The target was the addiction module toxin RelE, from unclassified Spirochaetota.

Target sequence: MMYHIEIENRCLKELKRLDKKILRKAVDIIENQIALDPYNAKHLTGPYKGMYSYRYGDYRIIYEIIEKRITIIVLRIGHRKNVYDGL

Starting nanobody, numbered sequentially: QVQLVESGGGLVQAGGSLRLSCAASGFTFSSKTMHWYRQAPGKEREWVAAILPDGSNTHYADSVKGRFTISRDNAKNTVYLQMNSLKPEDTAVYYCNVSILGEDGRSYNYWGQGTQVTVSA

The two are predicted to dock like this:
């Protein structure tokens, strides 16, 4: 099943600040991995319960799955050391 | 401008075969997952198959697994659907589809005009 993608404004800003190679890989992952198979990622726990973390290199993509409307909300992208700050 | 043009539909008897094609333009074809959908009269459009950009990963709806094969030729910007062992239940308009992430952070679906497949008993 193909999920619709919506990227939150904060995450759009984070994407724009990424190096070109990291950005291209992030877009590829969102379009071709997450949108097609969103449950194939780490399901977060504790205060982040209900969110997912997709890992590539030192970077993480944090998102939610809204099953009612078959939509992925991409919340954050950033370095693993920082991406949970203010989440 | 994204364009998707399906062809290869027709009338075939149950047990027969057809090969659909979809010619794509207006986007970087080799970087996008391509899909086939179908819609029977009075029913919602349903997903049939997907093929990832490099052609090595394919996915199928349970109703077509083992009978249908999706493939792509990135040099020709074309995606194919080989349909074997056709059943009357496969009768539908078949659509090529691509979903592209816009700069606004939302994905947009693009569809071809469709090609009719009719399978007679």
């Amino acid at each position: 099943m193909m999920y619709h993608i919506e990227i939150e404004n904060r995450c759009l800003k984070e994407l724009k600040r990424l190096d070109k190679k990291i950005l291209r890989k992030a877009v590829d992952i969102i379009e071709n991995q997450i949108a097609l198979d969103p449950y194939n990622a780490k399901h977060l726990t504790g205060p982040y319960k209900g969110m997912y973390s997709y890992r590539y290199g030192d970077y993480r993509i944090i998102y939610e799955i809204i099953e009612k409307r078959i939509t992925i909300i991409v919340l954050r992208i950033g370095h693993r050391k920082n991406v949970y700050d203010g989440l | 401008q994204v364009q998707l043009v399906e062809s290869g539909g027709g009338l075939v008897q149950a047990g027969g075969s057809l090969r659909l094609s979809c010619a794509a333009s207006g986007f970087t074809f080799s970087s996008k997952t391509m899909h086939w959908y179908r819609q029977a009269p009075g029913k919602e459009r349903e997903w049939v198959a997907a093929i990832l950009p490099d052609g090595s990963n394919t996915h199928y709806a349970d109703s077509v697994k083992g009978r249908f094969t999706i493939s792509r030729d990135n040099a020709k910007n074309t995606v194919y659907l080989q349909m074997n062992s056709l059943k009357p239940e496969d009768t539908a308009v078949y659509y090529c589809n691509v979903s592209i992430l816009g700069e606004d952070g939302r994905s947009y679906n693009y569809w071809g005009q469709g090609t009719q497949v009719t399978v007679s008993a």

Nothing was measured at the bench; every structure and every effect on binding came from a model.

The first variant changed the binder's S to E at position 31, in CDR1, and E to M at position 103, in CDR3. S31 had a backbone hydrogen bond with target N32, while E103 only grazed target L12. Together, the changes shifted predicted binding favorably and became the baseline. The contacts stayed the same, leaving the gain unexplained.

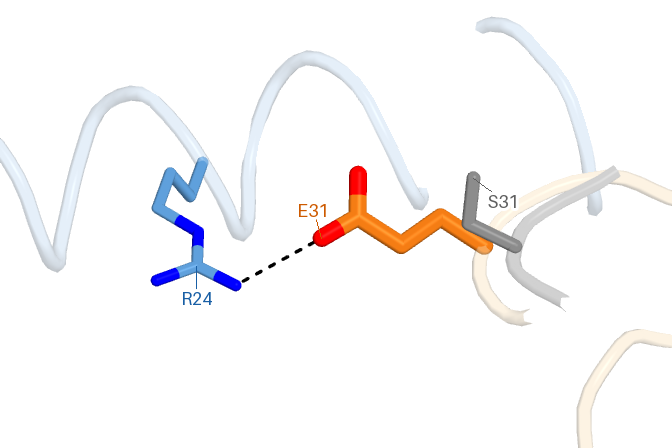
S to E at binder position 31 near target R24, with the old side chain gray, the new orange and the target blue. In every panel, a dashed line is a polar contact in that particular model; the description keeps to bonds found in a majority of the models.

Next came K to P at position 32 and, in CDR2, P to S at position 53. Binder K32 formed a salt bridge with target E31, and P53 rested against target N32. The computed verdict on binding was much worse. No reliable pose emerged, perhaps because proline offered no charge and serine little packing surface.

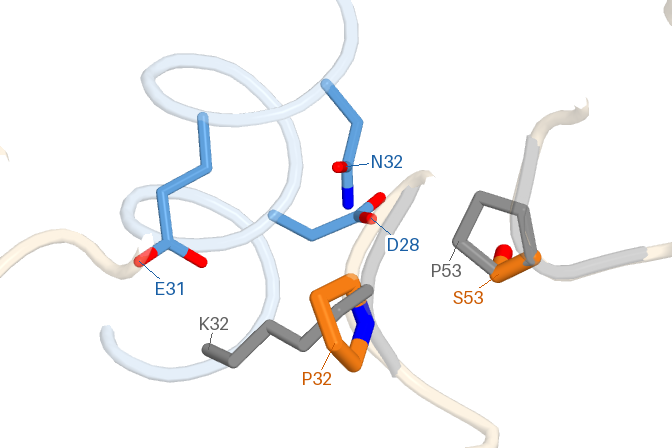
Binder P32 and S53, overlaid on the earlier pose, with target D28, E31 and N32.

Another variant combined P to N at position 53 with R to L at position 106, in CDR3. P53 lay against target N32, and R106 both packed and paired its charge with target E6. There was reason to expect weaker binding. Binder N53 hydrogen-bonded to target D28 instead, and L106 still touched E6, but probably neither made up for the missing salt bridge.

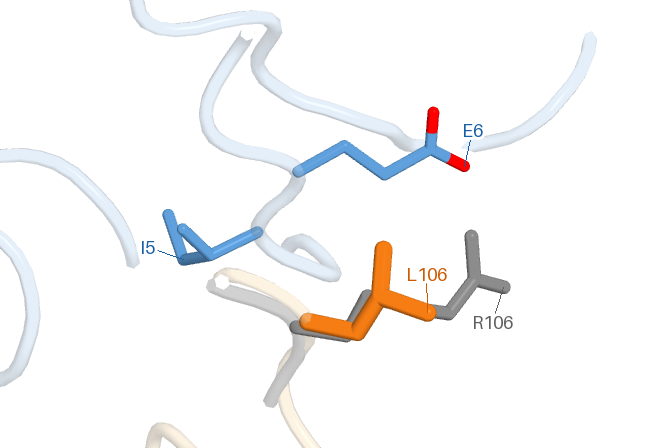
R to L at binder position 106, with target I5 and E6.

Then came T to I at position 33 and I to Y at position 100. Binder T33 hydrogen-bonded to target N32 through backbone and side chain, whereas I100 just brushed target E31. Predicted binding with this pair worsened sharply. The model could not place the binder reliably; losing threonine's hydroxyl or adding tyrosine's bulk might have been responsible.

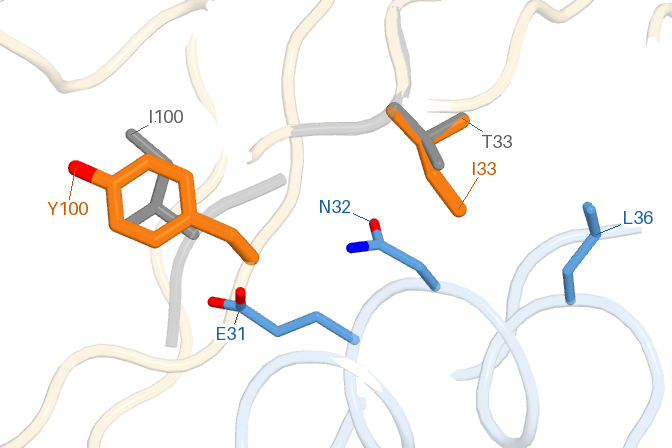
Binder I33 and Y100, overlaid on the earlier pose, with target E31, N32 and L36.

The next changes were K to F at position 32 and N to H at position 109. The lysine paired with target E31, and the asparagine lightly touched target H4. Modelled binding afterward was far weaker. The pose was uncertain, and one plausible cause was that phenylalanine could not complement the target's acid.

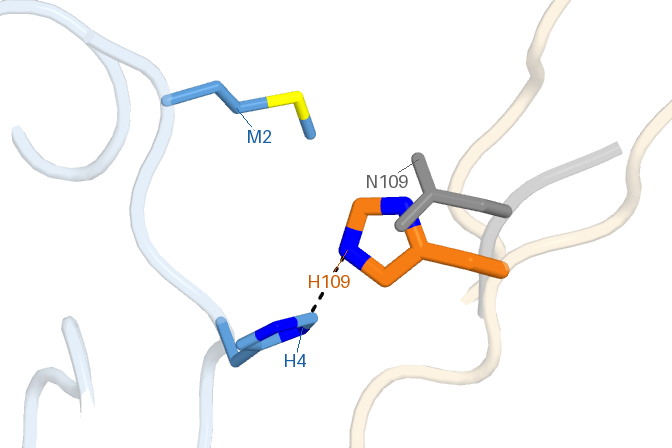
N to H at binder position 109, with target M2 and H4.

We then come to H to L at position 35 and S to L at position 99, where both original residues sat against target M2. If tested, this variant was expected to come out ahead of the baseline, and it took over that role. Both leucines kept the contact, and their nonpolar side chains probably suited the oily methionine better.

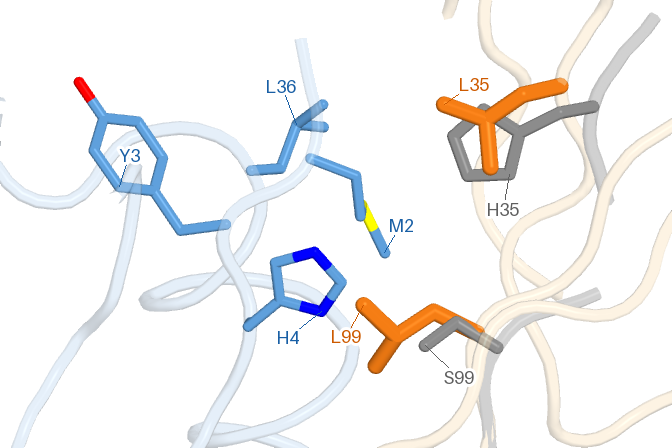
Binder L35 and L99, with target M2, Y3, H4 and L36.

The following variant carried L to R at position 99 and G to N at position 105. Binder L99 leaned on target M2, and G105 made a backbone-to-backbone hydrogen bond with I7, in a target strand. Placed in the baseline, the pair shifted predicted binding very unfavorably. No dependable pose resulted. A charge beside methionine could have been costly, as could losing glycine's backbone freedom.

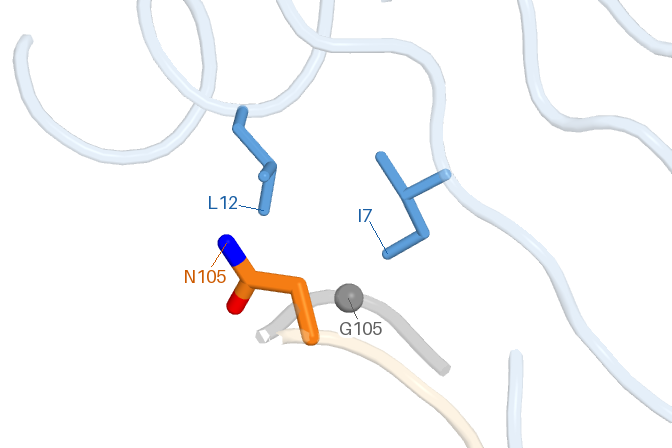
G to N at binder position 105, overlaid on the earlier pose, with target I7 and L12.

In CDR1, E to D at position 31 accompanied K to Q at position 32. The binder's E31 had a backbone bond to target N32, and its K32 packed and formed a salt bridge with the target's E31. The computed binding verdict was worse. D31 kept its bond, but Q32 only skimmed target E31 and N32, suggesting that the lost charge mattered.

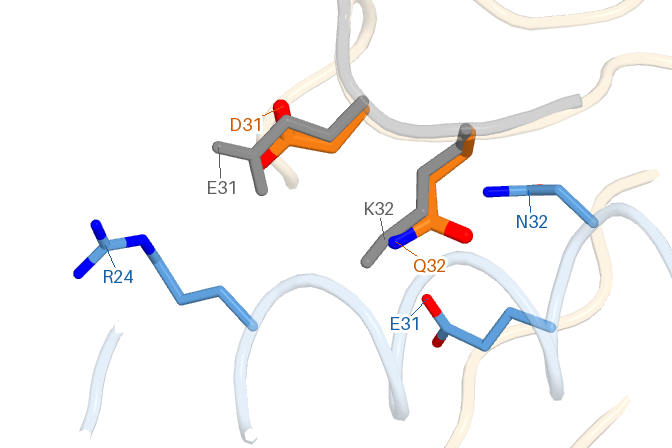
Binder D31 and Q32, with target R24, E31 and N32.

In CDR3, L to R at position 101 joined S to V at position 107. Binder L101 nestled against target I5, I7 and E31, with a backbone bond to the last; S107 packed on target I5 and bonded to its backbone through both backbone and hydroxyl. There was reason to expect much weaker binding. The pose was unresolved. Arginine likely suited the isoleucines poorly, and valine had no hydroxyl to offer.

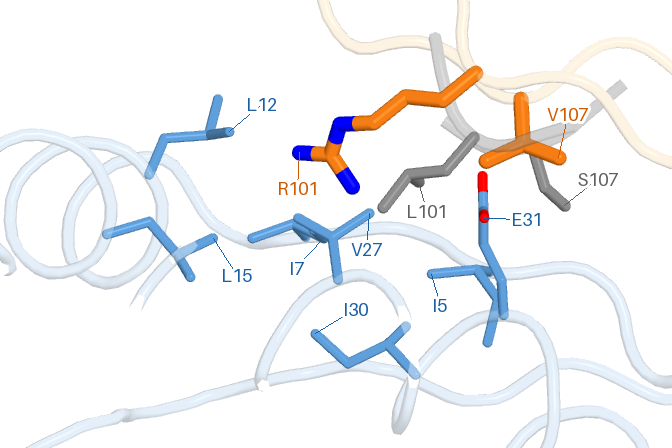
Binder R101 and V107, overlaid on the earlier pose, with target residues including I5, I7 and E31.

Next were L to D at position 35 and M to S at position 103. The leucine contacted target M2, and the methionine grazed target L12. Predicted binding with these changes worsened. D35 still met M2, S103 had no consistent contact, and binder A50 gained one with target L36. An acid against methionine was probably a poor match.

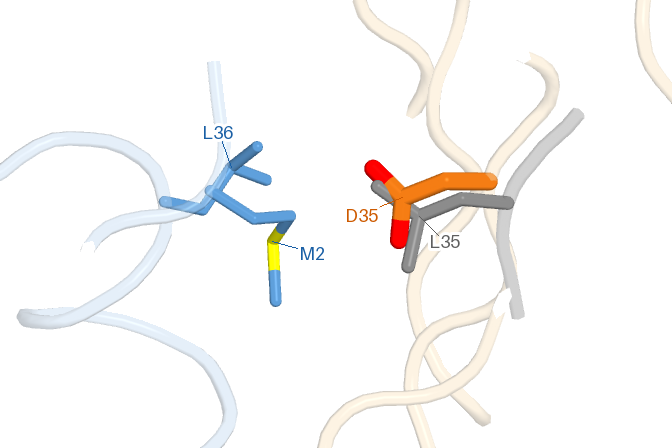
L to D at binder position 35, with target M2 and L36.

Another pair was K to H at position 32 and P to L at position 53, replacing the salt bridge partner of target E31 and the ring resting on target N32. Computed binding afterward was much weaker. H32 hydrogen-bonded to target E31, L53 packed against target N32, and binder A50 reached target L36. Mostly neutral histidine may have been a poor substitute for lysine, or proline's rigidity may have been missed.

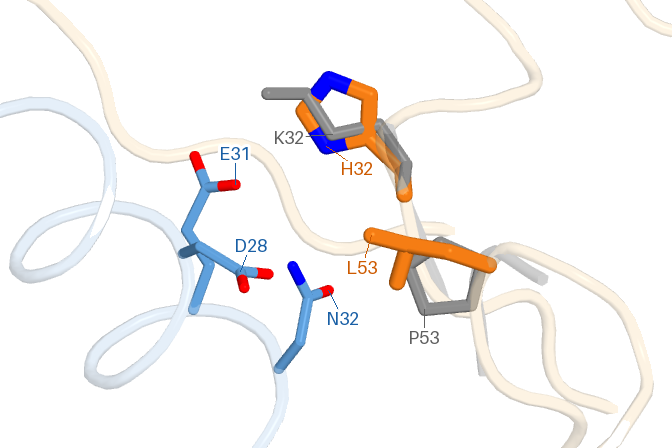
Binder H32 and L53, with target D28, E31 and N32.

Then G to Y at position 105 came with S to R at position 107. The original residues bonded to the backbone of target I7 and I5, respectively. If tested, this variant was predicted to finish far behind the baseline. No trustworthy pose was found, possibly because large side chains disrupted the close backbone pairing.

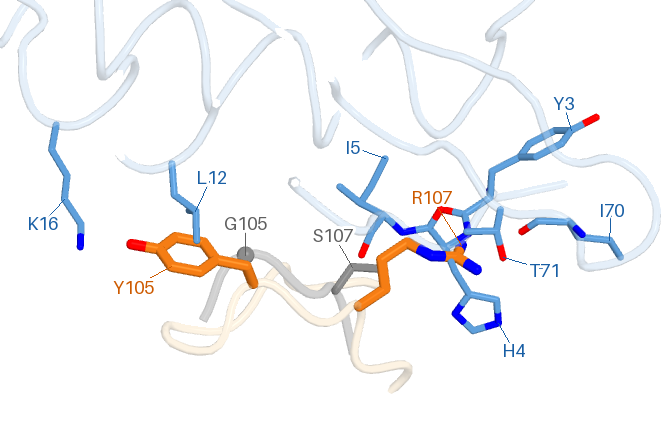
Binder Y105 and R107, overlaid on the earlier pose, with target residues including H4, I5 and L12.

The next variant had L to I at position 52, in CDR2, and N to A at position 109. Binder L52 brushed target N32, Q33 and L36, while N109 by now had no consistent contact. These changes shifted modelled binding favorably and were carried into the baseline. I52 grazed target N32 and L36, A109 grazed target H4, and binder L99 now also packed against H4. The smaller alanine may have made room for that.

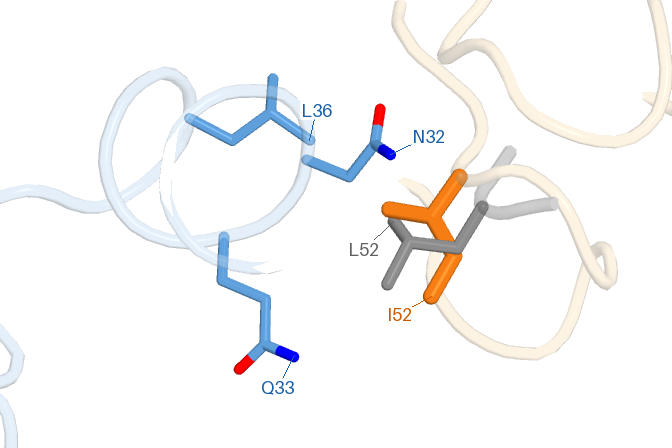
L to I at binder position 52, with target N32, Q33 and L36.

After that came L to W at position 35 and G to L at position 105, whose original residues touched target M2 and bonded to target I7, respectively. The predicted verdict on binding was far worse. W35 reached target M1, M2 and L36. L105 met target L12, L15 and K16 but lacked the backbone bond. Binder L101 traded target I5 for V27 and I30, while binder T33 and L99 lost hold of target M2 and H4, respectively. The added bulk apparently displaced the binder.

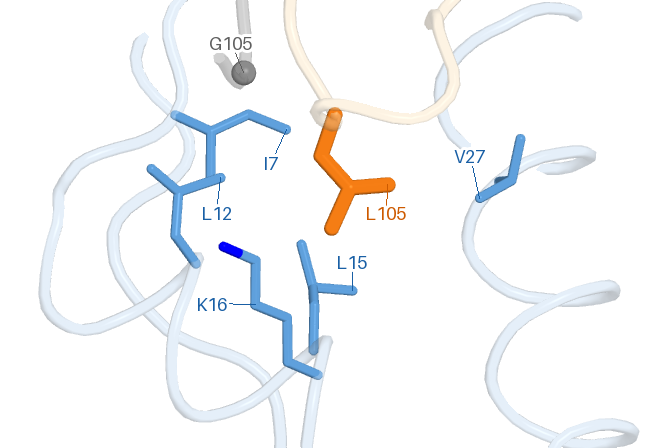
G to L at binder position 105, with target I7, L12, L15, K16 and V27.

L to W at position 101 was then paired with G to L at position 105. Binder L101 lay among target I5, I7 and E31, and G105 bonded to I7. There was reason to expect considerably weaker binding. The model settled on no convincing pose, and either enlargement could have crowded the site.

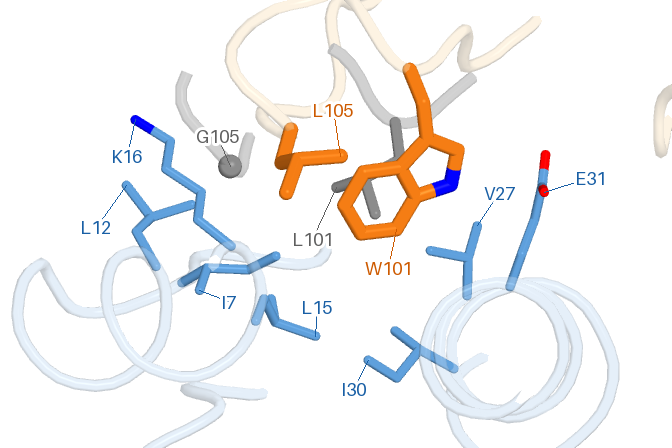
Binder W101 and L105, with target residues including I7, L12, V27 and E31.

E to D at position 31 was also combined with G to Q at position 105. The original residues made backbone bonds with target N32 and I7, respectively. Computed binding with this pair worsened greatly. Q105 kept its bond and packed against target I7 and L12, but D31 only brushed N32. Binder K32 and L101 stopped packing against target E31, and L101 lost its bond there. A side chain at 105 may have pushed the binder away from the target's helix.

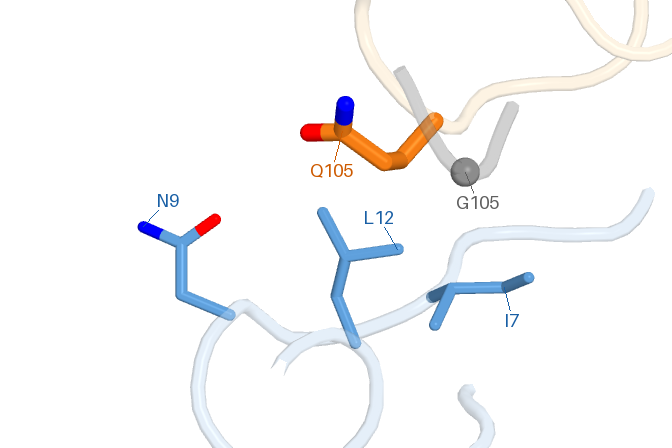
G to Q at binder position 105, with target I7, N9 and L12.

T to E at position 33 came with L to T at position 99. Binder T33 bonded to target N32 and touched M2 and L36, while L99 covered target M2 and H4. Predicted binding afterward was far weaker. The pose was again uncertain; adding a charge and shortening a nonpolar side chain may both have spoiled the packing around M2.

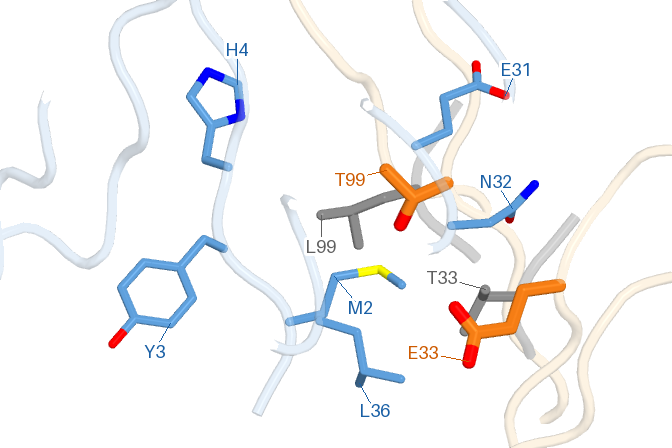
Binder E33 and T99, overlaid with target M2, Y3, H4, E31, N32 and L36.

The best design overall retained E31, L35, I52, L99, M103 and A109. Its predicted binding far surpassed that of the starting nanobody, and its modelled interface was confident.

Final sequence: QVQLVESGGGLVQAGGSLRLSCAASGFTFSEKTMLWYRQAPGKEREWVAAIIPDGSNTHYADSVKGRFTISRDNAKNTVYLQMNSLKPEDTAVYYCNVLILGMDGRSYAYWGQGTQVTVSA

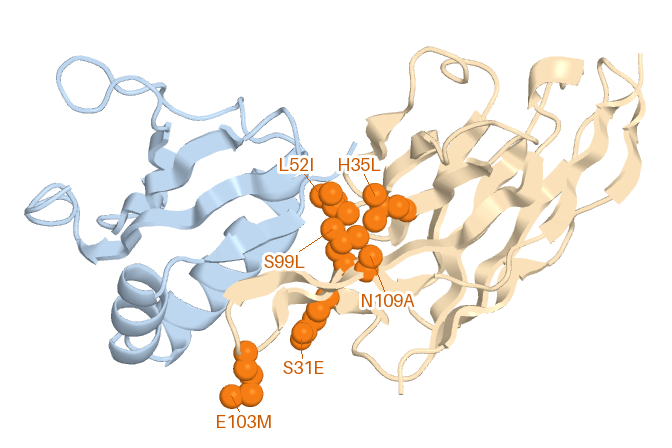
The final complex, with the target pale blue, the binder pale orange and the changed side chains as orange spheres.

Because changes came in pairs, each position's role remained an inference. Near the target's amino terminus, the predictions favored moderate nonpolar side chains: binder L35 and L99 against M2, with framework W47 against M1. Along the target's strand, they favored binder L101 against I5 and I7, glycine at 105, positive R106 opposite E6, and small, hydroxyl-bearing S107 beside I5. At the target's helix, they favored positive K32 opposite E31, with T33 bonding to N32 and P53 resting on it. They disfavored charges around target M2, giving up either salt bridge, and extra bulk at binder positions 35, 101, 105 and 107, even where it brought new contacts.